Designing a nanobody against transketolase

The target is transketolase, an enzyme of the pentose phosphate pathway; the sequence used may cover just one domain. The site combines an exposed strand, the loop after it and neighbouring helices.

Target sequence: MECIVRHSVDDKVTVIAAGVTLHEALLAADELARKDIAIRVIDLFTVKPLDVITIITSAKATGGRVVTVEDHHPEGGIGEAVCAAVAMEPDIVVEQLAVVGVPRSGRSSELLNMFGIGASQIIQAVENLLEMD

Starting nanobody: QVQLVESGGRLVQTGGSLRLSCAASGDTFRINSNGWFRQAPGKEREFVAAINASSGSTYYADSVAGRFTISRDNAKNTVALQMNSLKPEDTAIYYCAAVVRQGRYQYELYWGQGTQVTVSS

The predicted pose of the binder on its target:
């Protein structure tokens, strides 16, 4: 079940994350807010069954801009499920952030940033999507 | 393809020092960062140290901070772990890791075979 854990009327991008990547997405949201960029954050508890209505509604509310973040391989993960969910919708772009092989140990924030799926990479992906407009 | 080969693991006395080395070959231009992990018998593999390949920024597990130093030689594509003030608790197989870019925001960890470090009392 998906849950919108951060939202405003002014959200520019929807970020979908789970587990350890959710914390990084919330850190990214805080930093982007200091730049007057609001983002919506969805906590995805399970890939199947996916709450397609929530995803499509959030994507449309945020200008069709979606970022997914996962510490699993992209095949069969969050990004592919979200892409399938929005496939029939016009004007939705999904940027997928993923790393394969992440161990559970160590500092999660520093490790996730070193592995390319931390808050700084989420911020960059959000900013790149906004620049495409 | 990235290949990683560790060297330098051996038996040392408590309070001693040891330098591990990791040589990277193959598509090394895709390496975003390097790290060291370790695994003691009966325990899960745990993070030790990491270094960003472009910025040189480093991170350490609390248990090794101040005693271990990770470094990278960009010209030789080698990563080193200088280990000082060794304790019996540091006994483990040490694994070199590389975070390799596979796509725009997609990464994969590559691992070496490991090198045994044993710290005697």
């Amino acid at each position: 079940m998906e849950c919108i854990v951060r939202h405003s009327v002014d959200d520019k991008v929807t970020v979908i994350a789970a587990g350890v990547t959710l914390h990084e997405a919330l850190l990214a949201a805080d930093e982007l807010a200091r730049k007057d960029i609001a983002i919506r954050v969805i906590d995805l508890f399970t890939v199947k069954p996916l709450d397609v209505i929530t995803i499509i509604t959030s994507a449309k509310a945020t200008g069709g801009r979606v970022v997914t973040v996962e510490d699993h391989h992209p095949e069969g993960g969050i990004g592919e499920a979200v892409c399938a969910a929005v496939a029939m919708e016009p004007d939705i772009v999904v940027e997928q952030l993923a790393v394969v092989g992440v161990p559970r140990s160590g500092r999660s924030s520093e490790l996730l940033n070193m592995f390319g799926i931390g808050a700084s990479q989420i911020i960059q992906a959000v900013e790149n999507l906004l620049e495409m407009d | 393809q990235v290949q990683l080969v560790e060297s330098g693991g051996r038996l040392v006395q408590t309070g001693g020092s040891l330098r591990l080395s990791c040589a990277a070959s193959g598509d090394t231009f895709r390496i975003n960062s390097n790290g060291w992990f370790r695994q003691a018998p009966g325990k899960e593999r745990e993070f030790v140290a990491a270094i960003n390949a472009s910025s040189g920024s480093t991170y350490y597990a609390d248990s090794v901070a101040g005693r271990f130093t990770i470094s990278r030689d960009n010209a030789k594509n080698t990563v080193a772990l200088q280990m000082n003030s060794l304790k019996p608790e540091d006994t483990a197989i040490y694994y070199c890791a590389a975070v390799v870019r596979q796509g725009r925001y997609q990464y994969e960890l590559y691992w070496g075979q490991g090198t045994q470090v044993t710290v005697s009392s």

Numbering runs sequentially along each chain, not by an antibody scheme. The target strand spans Glu95 to Val100, its loop continues to Gly106, and a nearby helix presents Glu110, Leu111, Met114 and Phe115. Below, residues belong to the binder unless marked as the target's.

Nothing here is measured in a lab: every structure and outcome is a computed prediction. Each step is compared with the current lead, initially the starting nanobody.

Problem 1. Asn52 touches target Met114 and Glu108 touches target Val100. Leu109 forms a backbone hydrogen bond with that valine and rests against target Gly101 and Phe115. What does Asn52Ser/Glu108Tyr/Leu109Val do?

Solution. It ranks worse and is dropped. The binder cannot be placed reliably, so contacts offer no explanation.

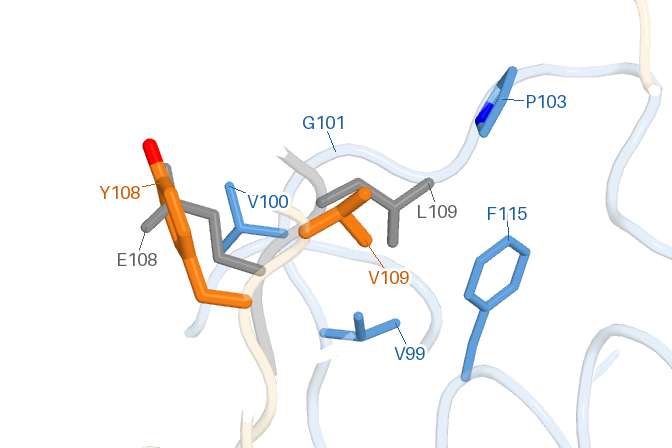
Leu109Val and Glu108Tyr near target Val100 and Phe115, with old side chains gray, new ones orange and target residues blue. These views use one predicted model apiece and draw its polar contacts as dashes; the discussion ignores those that don't recur across predictions.

Problem 2. In CDR3, Arg104 forms a salt bridge with target Glu95. Tyr105 lies against target Glu95, Leu97 and Ala125, hydrogen bonding to Asn128 and the Ala98 backbone. How does Arg104Ile/Tyr105Trp fare?

Solution. It ranks far worse, and the starting design stays. The pose is uncertain, but losing the positive charge or the tyrosine hydroxyl could be costly.

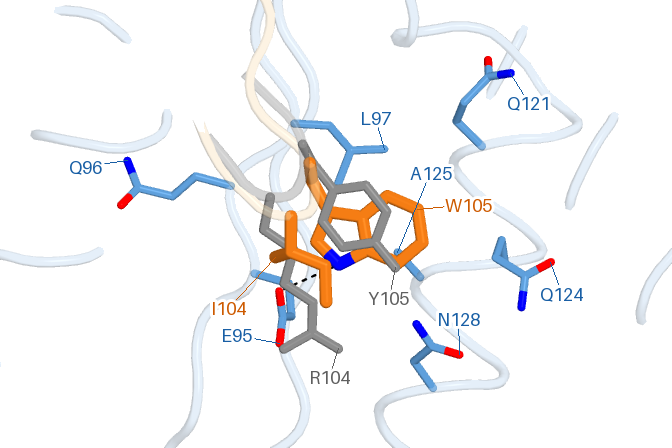
Tyr105Trp and Arg104Ile beside target Glu95, Leu97 and Asn128.

Problem 3. Ile51 only grazes target Met114, Arg104 pairs with target Glu95, and Leu109 meets target Gly101 and Phe115. What follows from Ile51Leu/Arg104Tyr/Leu109Trp?

Solution. The variant ranks far worse and is discarded. Without a dependable structure, the missing charge and tryptophan's bulk are only suspects.

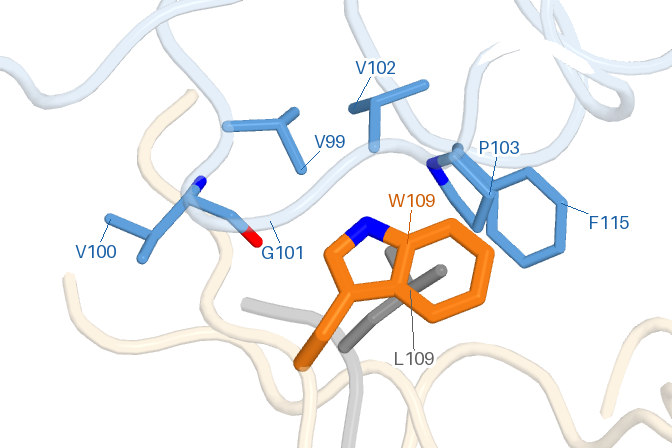
Leu109Trp near target Gly101, Pro103 and Phe115.

Problem 4. Starting from those same contacts at 104 and 109, how does Arg104Tyr/Leu109Ala compare?

Solution. It ranks worse, leaving the current lead in place. No clear pose emerges, though tyrosine cannot replace the salt bridge and alanine offers little packing surface.

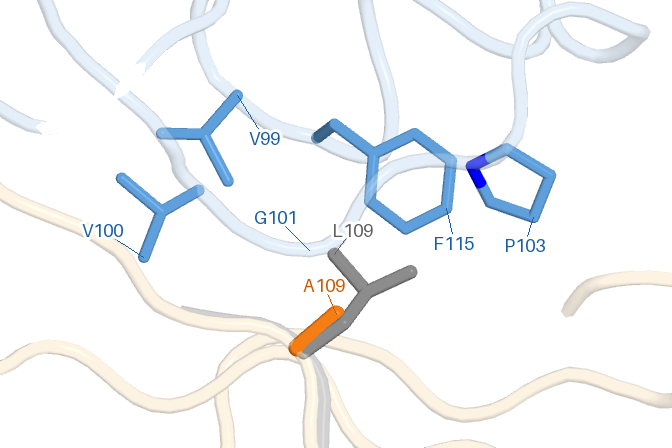
Leu109Ala near target Val100, Gly101 and Phe115.

Problem 5. Tyr59 in CDR2 leans on target Glu110, while Leu109 sits by target Gly101 and Phe115. What happens with Tyr59Val/Leu109Val?

Solution. This ranks far better and becomes the current lead. Val59 touches target Glu110, Leu111 and Met114. Val109 keeps the backbone bond and meets target Gly101 and Val102. Elsewhere, Ser33, Phe37 and Tyr107 gain contact with target Phe115, Gly106 and Ile117, respectively. A compact nonpolar residue at 59 may fit the helix's hydrophobic face better, though neither edit is tested alone.

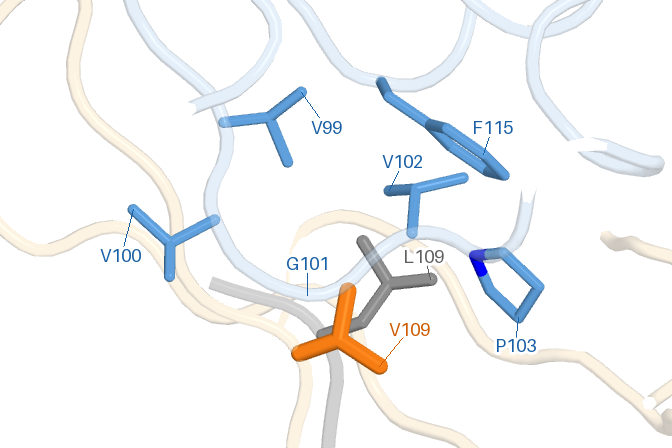
Leu109Val beside target Gly101, Val102 and Phe115.

Problem 6. Ala50 skims target Leu111, Met114 and Phe115. Tyr105 spans target Glu95, Leu97, Gln121 and Ala125 and bonds to Asn128. What about Ala50His/Tyr105Trp?

Solution. The pair ranks far worse and is set aside. His50 contacts target Met114, and Trp105 hydrogen bonds to target Glu95 instead of Asn128. Asn32 and Ser33 lose their bonds to the target Met114 backbone, suggesting that the larger side chains shift the binder.

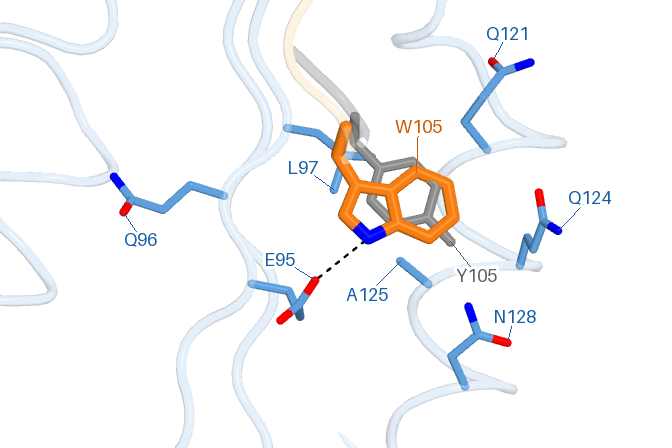
Tyr105Trp among target Glu95, Leu97, Gln124 and Asn128.

Problem 7. Tyr105 still links the target strand to the helix bearing Asn128, and Val109 touches target Gly101 and Val102. Where does Tyr105Arg/Val109Phe rank?

Solution. It ranks better, and both edits carry forward. Arg105 forms a salt bridge with target Glu95 and a hydrogen bond to target Gln124. Phe109 reaches target Val99, Gly101, Val102, Pro103 and Phe115. Both keep their backbone bonds, although Ser33 loses its bond to target Met114. Charge pairing, fuller hydrophobic packing or both probably explain the gain.

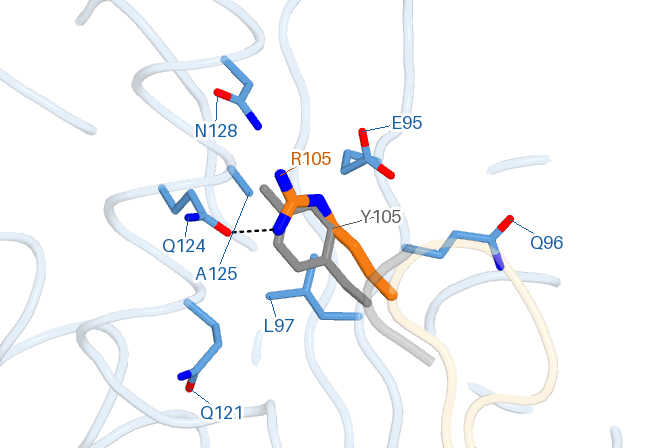
Tyr105Arg near target Glu95, Leu97 and Gln124.

Problem 8. Asn52 contacts target Met114, which Ile51 just brushes, and Arg105 bonds to target Glu95 and Gln124. What is the effect of Ile51Trp/Asn52Ser/Arg105Leu?

Solution. It ranks about the same, so the current lead stays. Trp51 remains peripheral and Ser52 still touches target Met114. Leu105 loses the side-chain bonds but keeps the backbone bond and contact with target Glu95 and Leu97. The charge at 105 may be dispensable, unless the other edits compensate.

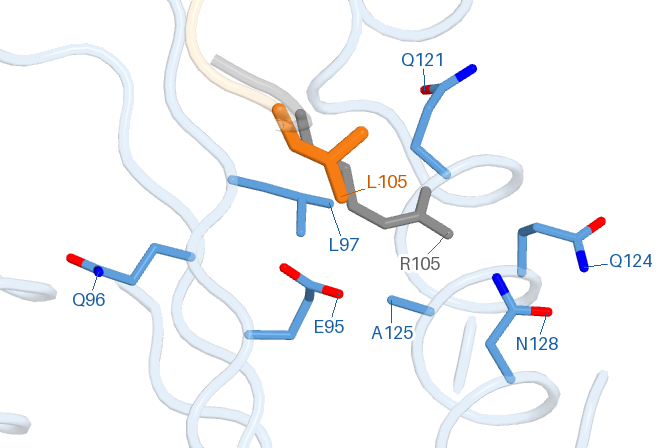
Arg105Leu beside target Glu95, Leu97 and Gln124.

Problem 9. Ala50 now rests on target Met114, Ile51 hardly reaches it, and Phe109 lies between the target loop and Phe115. How does Ala50Gly/Ile51Ser/Phe109Arg do?

Solution. It ranks far worse and is rejected. Its placement is unreliable, but putting a charge into the nonpolar space around 109 is a plausible cause.

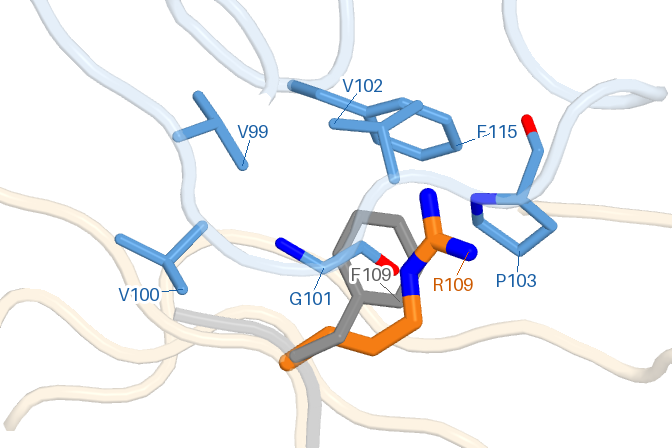
Phe109Arg, overlaid on the earlier design's pose, near target Val99, Pro103 and Phe115.

Problem 10. Ser57 and Thr58 in CDR2 make only glancing contact with target Met114. What comes of Ser57Phe/Thr58Ile?

Solution. The ranking is essentially unchanged, and neither edit is kept. Phe57 meets target Glu110 and Met114, while Ile58 finds no consistent partner. Asn52 loses touch with target Met114, so one contact may simply replace another.

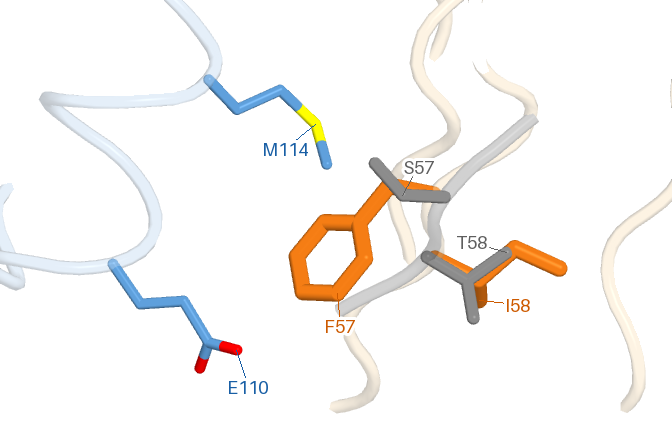
Ser57Phe and Thr58Ile near target Glu110 and Met114.

Problem 11. Asn32 in CDR1 bonds to the backbone of target Met114, a residue Asn52 also touches. Tyr107 pairs with the backbone of target Ala98 and Val100 and contacts target Val99 and Gly116. How does Asn32Ser/Asn52Asp/Tyr107Phe compare?

Solution. It ranks better and takes over as the current lead. Asp52 and Phe107 retain their predecessors' contacts, while Ser32 has no stable one. The tyrosine hydroxyl appears unnecessary, but the contacts do not explain the improvement.

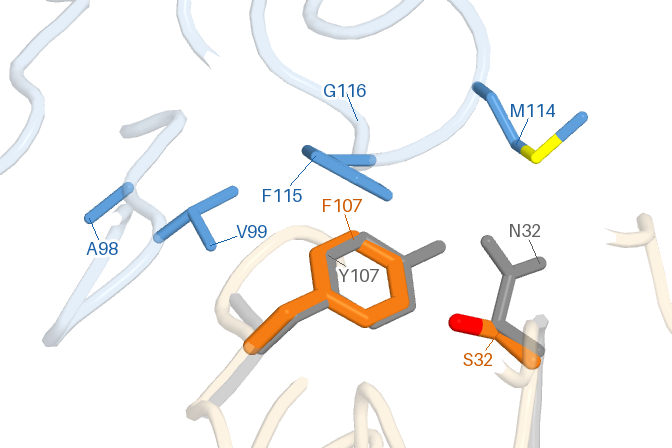
Tyr107Phe and Asn32Ser with target Val99, Met114 and Gly116.

Problem 12. Arg104 and Arg105 both pair with target Glu95, and Phe109 lies against target Val99, Pro103 and Phe115. What does Arg104Gln/Arg105Asp/Phe109Leu bring?

Solution. This step ranks far worse and is not kept. No trustworthy pose results; plausibly, both salt bridges vanish and Asp105 repels the target glutamate.

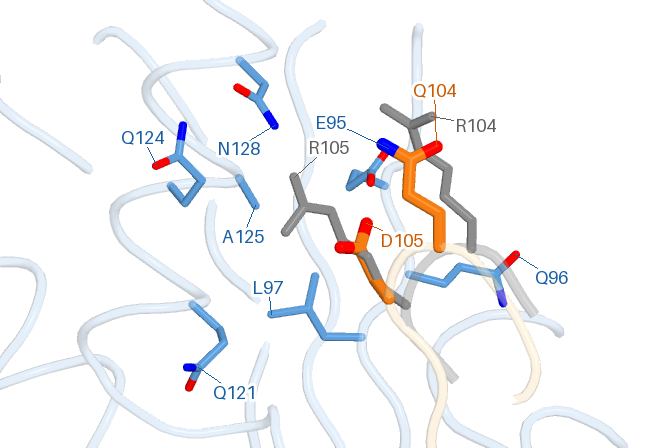
Arg105Asp and Arg104Gln near target Glu95 and Gln124.

Problem 13. Val59 touches target Glu110 and Leu111, Arg105 bonds to target Glu95 and Gln124, and Gln106 bonds to the target Gln96 backbone. How does Val59Met/Arg105Tyr/Gln106His fare?

Solution. It ranks far worse, so the current lead holds. Met59 adds contact with target Met114, but Asp52 loses it. Tyr105 trades arginine's side-chain bonds for one to target Asn128, and His106 touches target Ala98 without glutamine's hydrogen bond. Poorer polar pairing along the strand may be responsible.

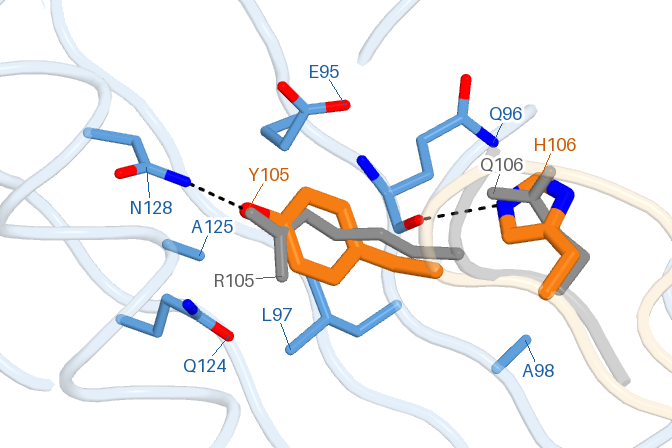
Arg105Tyr and Gln106His beside target Glu95, Gln96, Ala98 and Asn128.

Problem 14. Ala50 lies at the fringe of target Leu111, Met114 and Phe115, and Arg104 pairs with target Glu95. What happens with Ala50Tyr/Arg104Ile?

Solution. The design ranks far worse and is dropped. Tyr50 presses against target Met114 and Phe115, but Ile104 scarcely reaches the target. Ser33 and Asp52 lose target Met114, and Arg45 loses its bond to target Ser105. The missing salt bridge and crowding at 50 could both contribute.

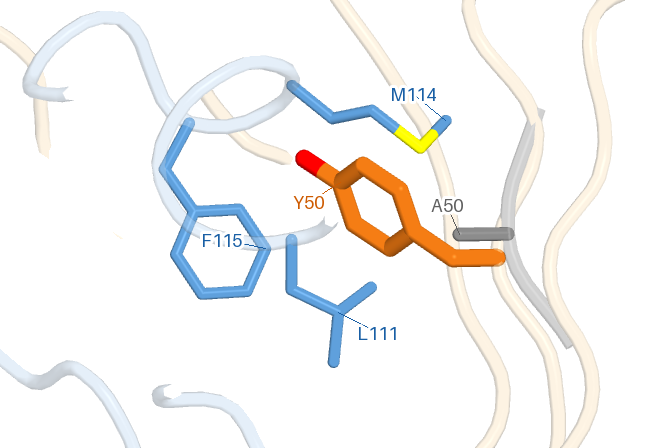
Ala50Tyr near target Leu111, Met114 and Phe115.

Problem 15. The binder's Val99 and Phe109 touch target Phe115, and Phe107 and Phe109 make backbone bonds to the target strand. Where does Val99Pro/Phe107Pro/Phe109Val land?

Solution. It ranks far worse and is discarded. The pose is unresolved, but proline has no backbone amide hydrogen and likely disrupts strand pairing at 107.

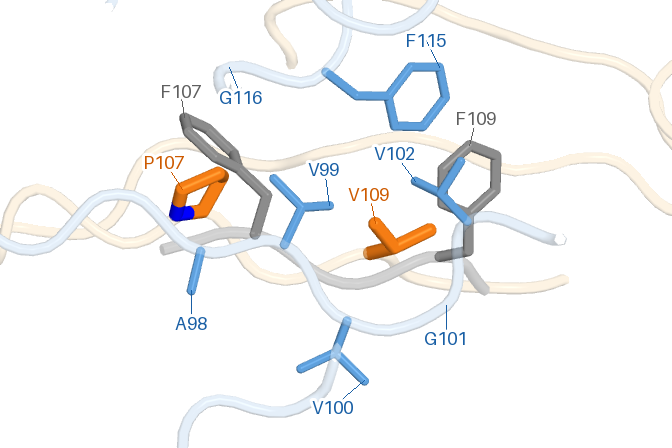
Phe109Val and Phe107Pro along target Ala98, Val100 and Phe115.

Problem 16. Arg105 engages target Glu95, Leu97 and Gln124, while Phe109 contacts the target loop and Phe115. What does Arg105Ile/Phe109Ile do?

Solution. It ranks far worse, and the current lead remains. There is no reliable structure to inspect; isoleucine's shorter reach at either position is a possible cause.

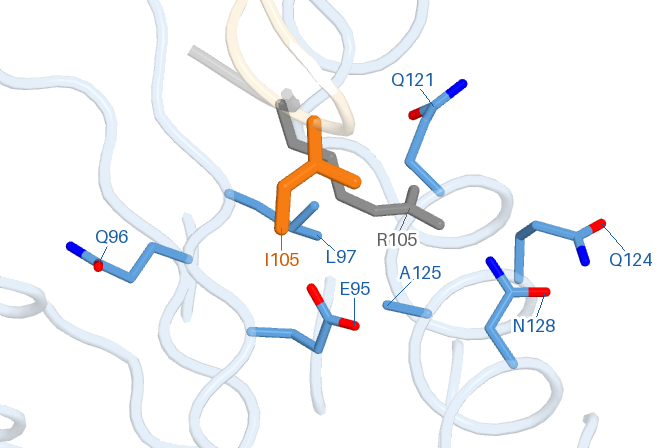
Arg105Ile near target Glu95, Leu97 and Gln124.

The best design comes from step 11 and ranks far better than the start. It carries Asn32Ser/Asn52Asp/Tyr59Val/Tyr105Arg/Tyr107Phe/Leu109Phe.

Final sequence: QVQLVESGGRLVQTGGSLRLSCAASGDTFRISSNGWFRQAPGKEREFVAAIDASSGSTVYADSVAGRFTISRDNAKNTVALQMNSLKPEDTAIYYCAAVVRQGRRQFEFYWGQGTQVTVSS

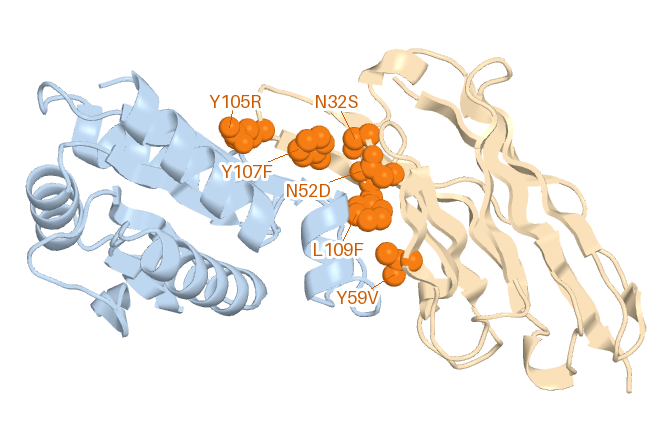
The final complex, with the target pale blue, the binder pale orange and side chains that differ from the start as orange spheres.

What does this target want from a binder? Since every step combines edits, preferences at single positions are inferences. The predictions favor a CDR3 whose backbone pairs with target Ala98 and Val100 through positions 105, 107 and 109. They favor arginines at 104 and 105 beside target Glu95, although leucine at 105 is tolerated in one combination, along with glutamine at 106 and phenylalanines at 107 and 109. Against the target helix they favor compact nonpolar residues, Ala50 and Val59, while framework Phe37, Arg45, Phe47 and Trp111 hold the target loop.

The predictions disfavor combinations that replace Arg104, enlarge position 50, put tryptophan or aspartate at 105, add a charge at 109 or bring proline into the paired strand.